User: The target is a cyclase from Nonomuraea, possibly just one domain of it: MQRTLIVAKMDAANADAVAALFAKSDASELPHLIGASRRTLFRFHDLYFHLVEAGEDITDGLYKARSTELYKELNTGLSEFISPYDPNWREPKDAMATPFYHWEA

The starting binder is a nanobody, numbered sequentially along its chain: QVQLVESGGGLVQAGGSLRLSCAASESLSNIFVMGWFRQAPGPEREFVATIIISDGRAYYRNSVKGRFTISRDNAKNTVYLQMNNMKPEDTAVYYCAAILRSEVTTRGGFGYWGQGTQVTVSS

Co-folded model of the target and the binder:
Amino acid sequence: MQRTLIVAKMDAANADAVAALFAKSDASELPHLIGASRRTLFRFHDLYFHLVEAGEDITDGLYKARSTELYKELNTGLSEFISPYDPNWREPKDAMATPFYHWEA
Amino acid sequence: QVQLVESGGGLVQAGGSLRLSCAASESLSNIFVMGWFRQAPGPEREFVATIIISDGRAYYRNSVKGRFTISRDNAKNTVYLQMNNMKPEDTAVYYCAAILRSEVTTRGGFGYWGQGTQVTVSS
């Protein structure tokens, strides 16, 4: 199980709108193109946390999917509500947290 | 649990209009999002329109923007899809789907689906 954690900023009042955008996108083939198995969204104050779980690292799938209309539609919708945590952000990997510990039962 | 029942499908000439209804078996206040998806013969279902029940905010597939309108009637526990200026490519089985508010963080995604209603647009 590989995990990707994306961190960004979001006004907490927009959580429903963001969840609805992902709900419609997750009903499409986009999660399969990326290779995502699970998606969980968290908010904490003005922070947004996006956990993706997959059988393999999703980075290549995500970057390939960026050219698809499905991805562009989702990204355009999200851009109204989600903004970079890092003002120097340029691409998806700039928002990905670095894992530094893992445990399994 | 919620049951969803679609109605209003049928045959329509290109350029015509049709209104689909989706009746929910419980109060819309218990529903986070309702939406319409469609499936023509072949690939997977595609998104058409969704509405956030609490505030009425709607999202549309680009190819239907300006032609289709999703709306809700809380008193009747019903969501509608008004389809105007219909085209042959709109031909599909249309499905109503819902996410219960209580299940947004557990099940996730659209967990409840109607049986579908056929819409056919003749040229």

Where do they meet?

Reply: On a helical, alanine-rich surface of the target. In CDR1, the binder's F32 rests against target D16, A19 and A20, and V33 against A20. In CDR2, I52, R57 and Y59 together cover target A17, A20, L21, K24 and F81. F110 in CDR3 meets target A23, while framework residues F37 and F47 lie on target A27 and K24 respectively.

Structures and outcomes here are computed, not measured, with each effect read from a comparison of predicted interface scores. Every round makes replacements in the parent, the best binder so far.

User: What does V33→D do in CDR1?

Reply: It scores far below the parent. Valine sits against target A20, whereas the aspartate variant has no reliable pose. An alanine methyl offers a carboxylate nothing in exchange for the water it sheds, which probably makes this a poor place for charge.

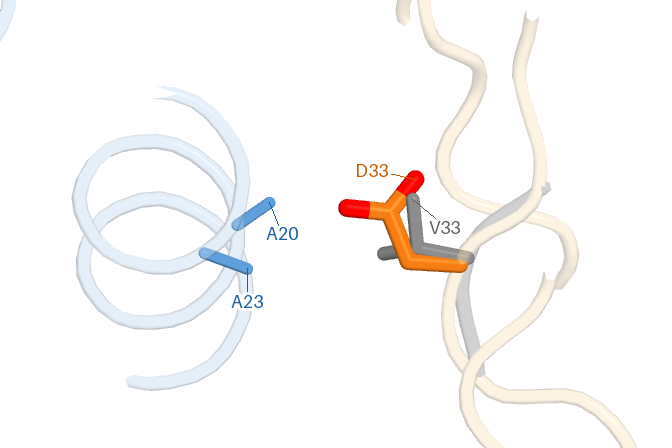
V33→D laid onto the parent's pose near target A20 and A23, with the old side chain gray, the new one orange and target residues blue. The close-ups each come from a single predicted structure, whose polar contacts are dashed; a bond that most other predictions lack is treated as absent in the text.

User: And next door, F32→E?

Reply: That also lands far below the parent. The ring spans target D16, A19 and A20, and with glutamate the model cannot place the binder confidently. Losing a broad nonpolar face and bringing a negative charge near D16 could both contribute.

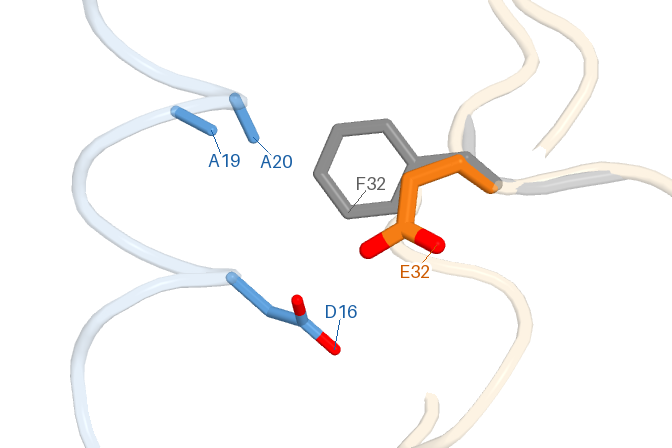
F32→E overlaid on the parent's pose, with target D16, A19 and A20.

User: What about S54→Y in CDR2?

Reply: The score falls far below the parent's. Serine only grazes target D16, and tyrosine leaves the docking uncertain. There may be too little room for a ring here.

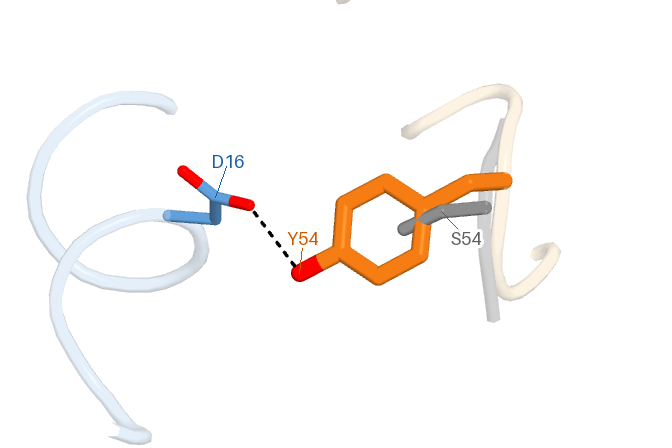
S54→Y beside target D16.

User: How does I52→R fare, in the same loop?

Reply: Far below the parent. Isoleucine fits against target A17 and A20, but no dependable complex emerges with arginine. Although target D16 is nearby, a long, charged side chain seems a poor substitute for compact packing on two methyl groups.

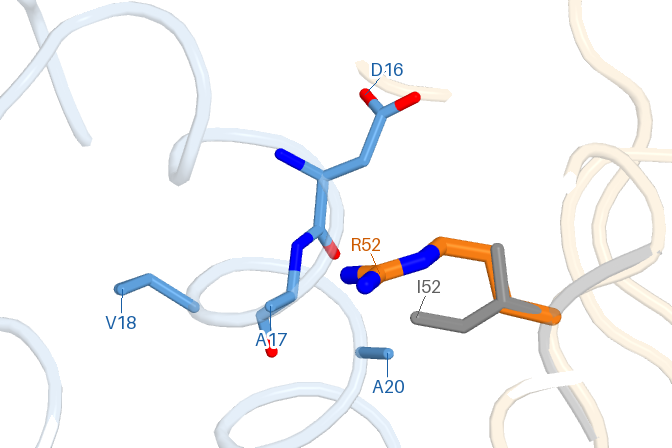
I52→R on the parent's pose, with target D16, A17, V18 and A20.

User: What happens with F32→V/F110→L, in CDR1 and CDR3?

Reply: Together they score far below the parent. The rings covering target D16, A19, A20 and A23 give way to smaller aliphatic groups, and the pose becomes uncertain. Staying hydrophobic is apparently not enough, though the loss cannot be assigned to either replacement.

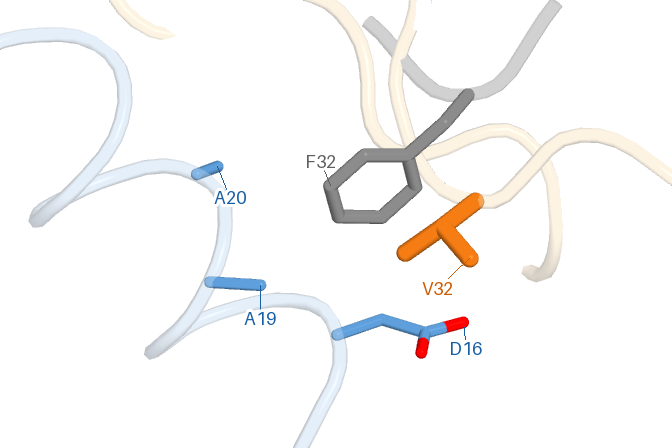
F32→V, one of the pair, with target D16, A19 and A20.

User: And F32→G alone?

Reply: This variant scores far below the parent too, and has no trustworthy pose. Glycine leaves no side chain to cover target D16, A19 and A20, and it may also loosen the loop.

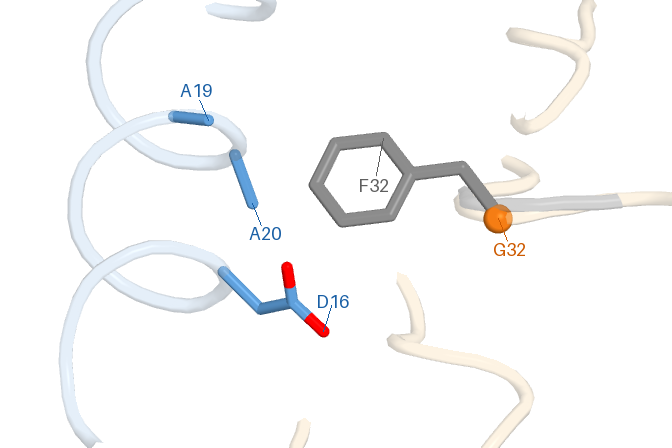
F32→G superimposed on the parent's pose, with target D16, A19 and A20.

User: What comes of F32→W/R101→K?

Reply: A score far below the parent's, again without a settled pose. R101, in CDR3, has no lasting target contact to lose, so suspicion falls on tryptophan being too large for phenylalanine's place on target D16, A19 and A20. An effect of lysine on loop shape remains possible.

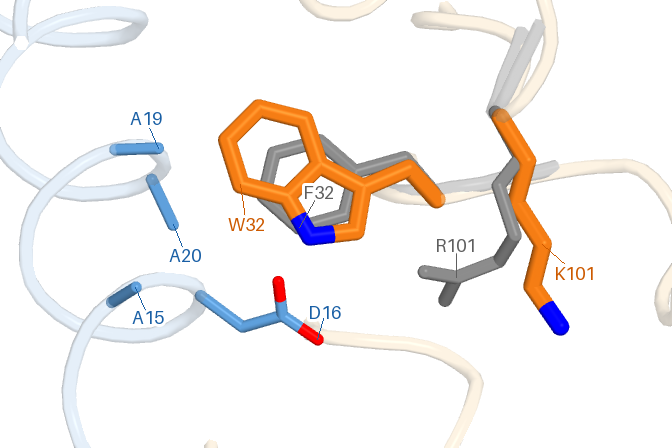
F32→W/R101→K laid onto the parent's pose, with target A15, D16, A19 and A20.

User: How about L100→P/F110→Y, both in CDR3?

Reply: The pair scores above the parent and is carried forward. Y110 keeps the ring contact with target A23, while position 100 makes no consistent target contact before or after. Elsewhere, binder Y59 gains a hydrogen bond to the backbone of target A17 and packing against A20, and V33 eases away from A20. Proline might stiffen the loop, or tyrosine might adjust how the binder sits, but their effects are not separated.

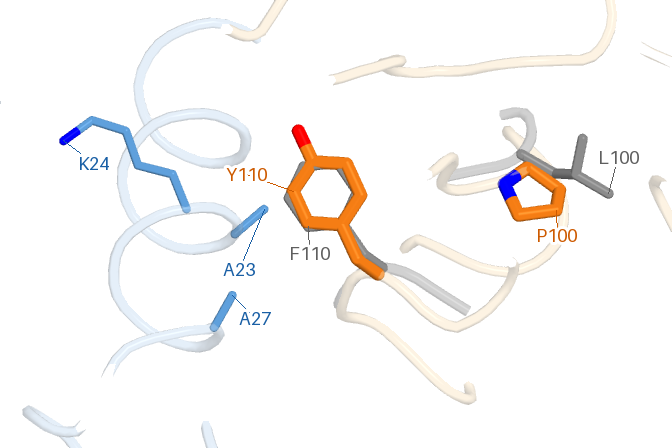
F110→Y/L100→P with target A23, K24 and A27.

User: What does Y59→F do in CDR2?

Reply: It lifts the score above the parent's and is kept. Tyrosine hydrogen-bonds to the backbone of target A17 and lies against A20, L21 and K24. Phenylalanine gives up that bond and the K24 contact, and settles against target A17, A20, L21 and F81. Removing the hydroxyl plausibly lets the ring fit this nonpolar patch better, so a modelled hydrogen bond is not always worth preserving.

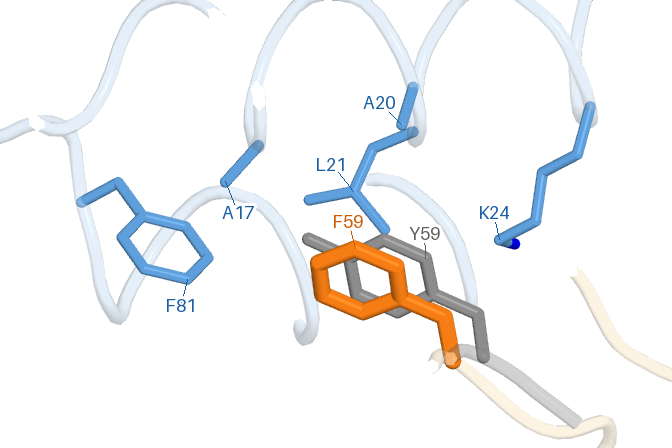
Y59→F with target A17, A20, L21, K24 and F81.

User: And R57→Y, close by?

Reply: It comes in below the parent, so arginine stays. R57 now lightly brushes target N14, A17 and F81, while tyrosine only skims F81. A flexible polar side chain may suit this edge better, although such faint contacts are thin evidence.

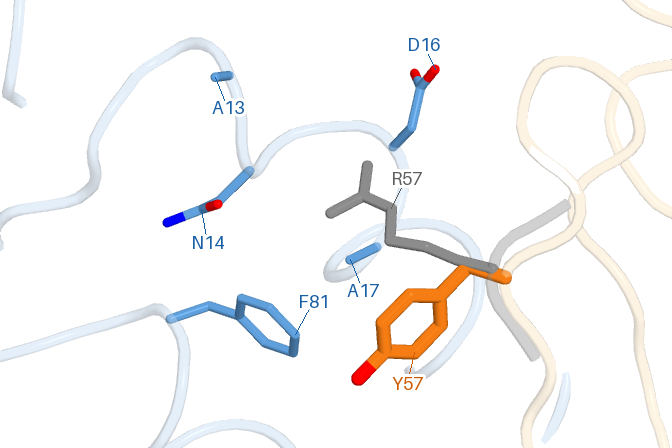
R57→Y with target A13, N14, D16, A17 and F81.

User: What about S54→N?

Reply: It scores about level with the parent, which keeps serine. The faint touch on target D16 disappears at no evident cost. Taken with the tyrosine result, this suggests the position contributes little but has limited room.

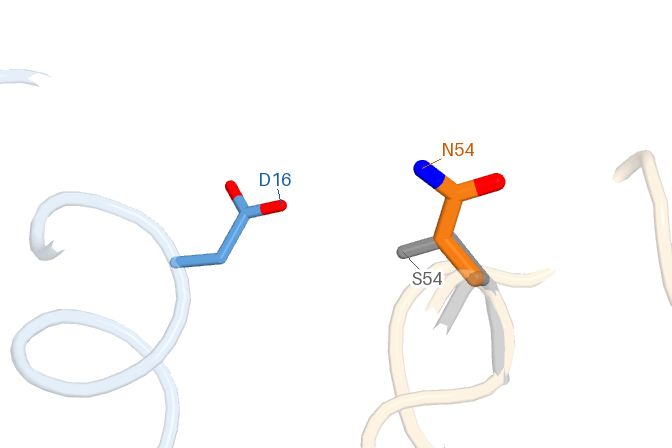
S54→N near target D16.

User: How does V33→W/S54→Y turn out?

Reply: Far below the parent. Two small residues that just reach target A20 and D16 respectively become bulky aromatics, and no convincing pose remains. S54→Y alone caused a large drop in an earlier parent, so this says little about tryptophan at 33.

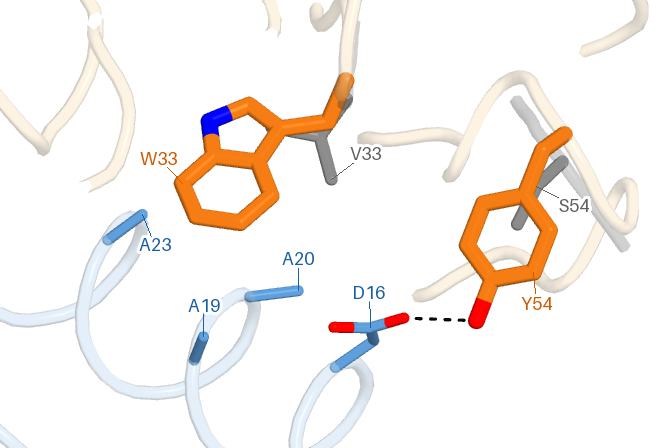
V33→W/S54→Y with target D16, A19, A20 and A23.

User: And I52→W?

Reply: The score drops far below the parent's. Isoleucine now nestles against target D16, A17 and A20, whereas tryptophan yields no reliable placement. Both arginine and tryptophan are larger than isoleucine, so restricted space could explain both results.

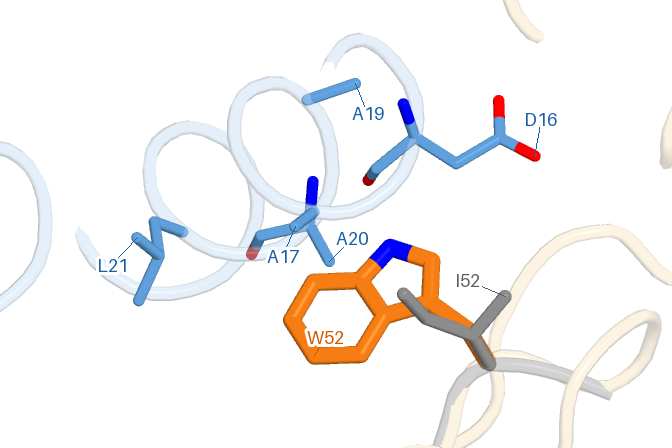
I52→W overlaid on the parent's pose, with target D16, A17, A19, A20 and L21.

User: What does F59→Y/Y110→K give?

Reply: A variant scoring far below the parent, with its docking unresolved. It restores the hydroxyl beside target A17, A20, L21 and F81, and replaces the ring on target A23 with a charged chain. Earlier parents dock with Y59, so lysine is the likelier cause.

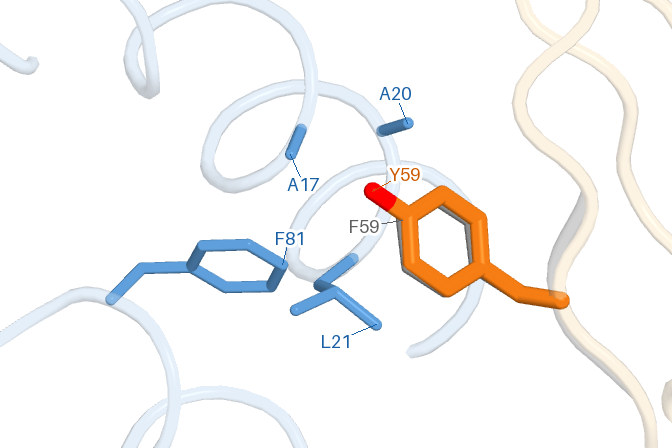
F59→Y, one of the pair, on the parent's pose with target A17, A20, L21 and F81.

User: And Y110→K by itself?

Reply: On its own it scores far below the parent and loses the confident pose, so it is enough to account for the previous drop. Lysine probably cannot cover target A23 as a flat ring does, and its charge may be unwelcome near target K24.

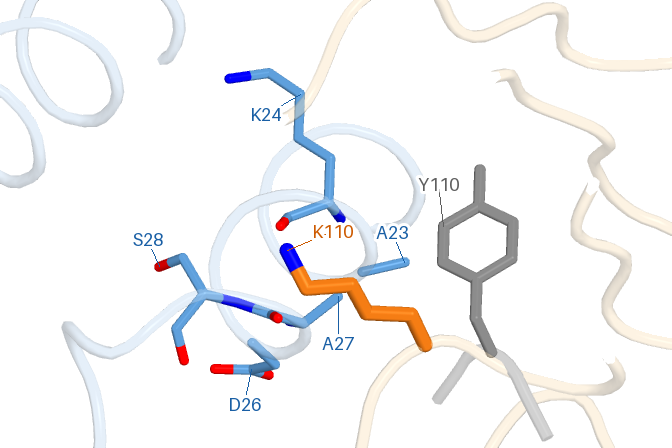
Y110→K laid onto the parent's pose, with target A23, K24, D26, A27 and S28.

User: What about V33→I, which adds one carbon?

Reply: It scores far below the parent. Isoleucine turns valine's light touch on target A20 into fuller packing, while binder F59 loses its contact with target F81. The extra bulk may nudge the binder out of position, but these contacts do not fully explain so large a drop.

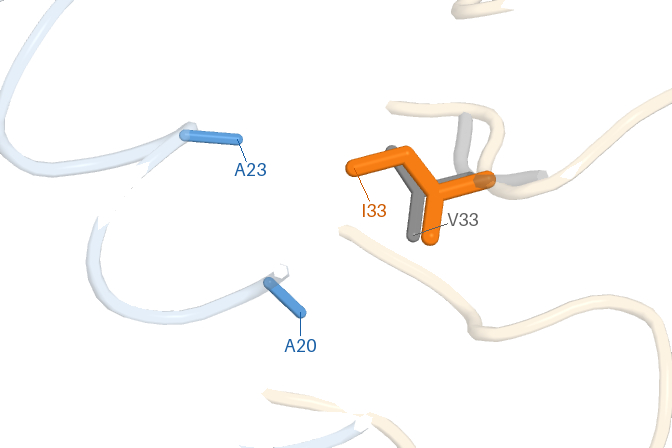
V33→I with target A20 and A23.

User: How does I99→L do in CDR3?

Reply: This one scores above the parent and takes its place. Either side chain only grazes target A23, and the contact changes lie elsewhere. Binder V33 regains its packing on target A20 and Y110 extends to target K24, while I52 loses target A17. Moving the side chain's branch point may let neighbouring residues seat better.

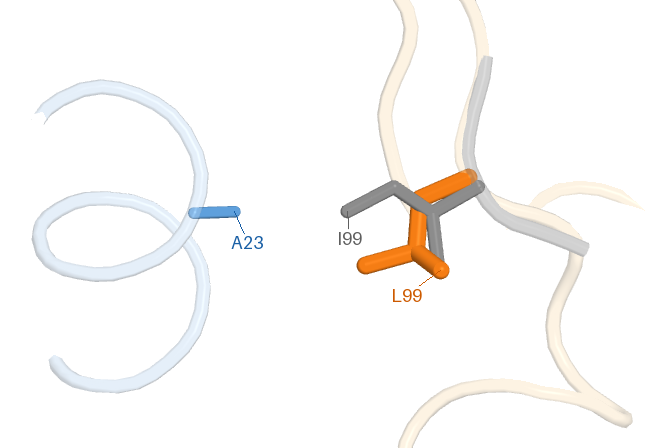
I99→L beside target A23.

User: And Y110→R?

Reply: Arginine puts the score far below the parent's. Tyrosine lies against target A23 and K24, but arginine holds no stable target contact, and a new contact between binder F37 and target K24 does not compensate. As with lysine, the likely problem is trading a ring for a flexible positive chain beside K24.

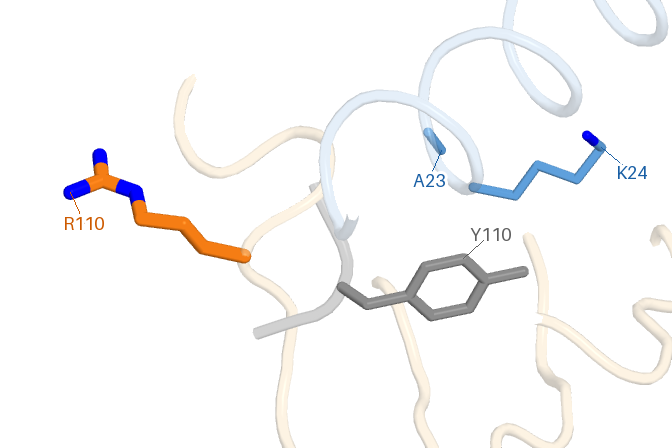
Y110→R with target A23 and K24.

User: Which design is best overall?

Reply: The one carrying Y59→F/I99→L/L100→P/F110→Y. It scores far above the starting nanobody and has a confidently predicted interface, though whether it really binds is unknown.

Its sequence is: QVQLVESGGGLVQAGGSLRLSCAASESLSNIFVMGWFRQAPGPEREFVATIIISDGRAFYRNSVKGRFTISRDNAKNTVYLQMNNMKPEDTAVYYCAALPRSEVTTRGGYGYWGQGTQVTVSS

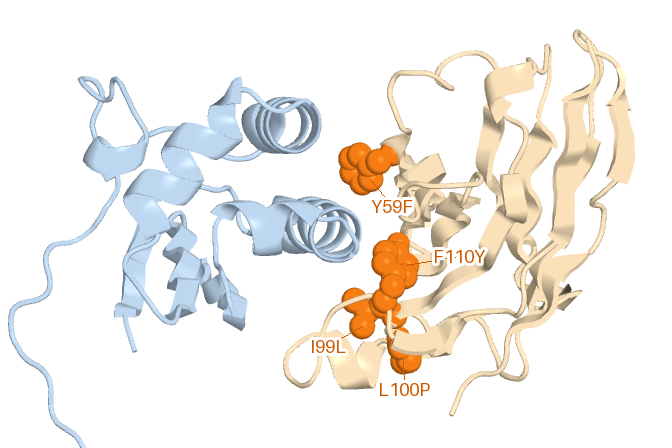
The whole final complex, with the target pale blue, the binder pale orange and side chains that differ from the start as orange spheres.

User: So what does this target want from a binder?

Reply: The predictions favor closely fitted, mostly nonpolar side chains over its helical alanines. They favor phenylalanine at binder position 32, covering target D16, A19 and A20, and at 59, against target A17, L21 and F81. Position 110 suits an aromatic ring, with tyrosine lying on target A23 and K24. Around target A20, the preference is for valine at 33 and isoleucine at 52.

Framework F37 and F47 add packing on target A27 and K24, and binder E44 touches the like-charged target E29, but none of these three is varied. In CDR3, leucine at 99 seems to help indirectly, while proline at 100 is supported only together with Y110. At the edge, a small polar residue suits 54, and arginine outscores tyrosine at 57.

The predictions argue against negative charge at 32 or 33, positive charge at 52 or 110, removing the ring at 32, and extra bulk at 33, 52 or 54. At 33, even one added carbon is heavily penalized.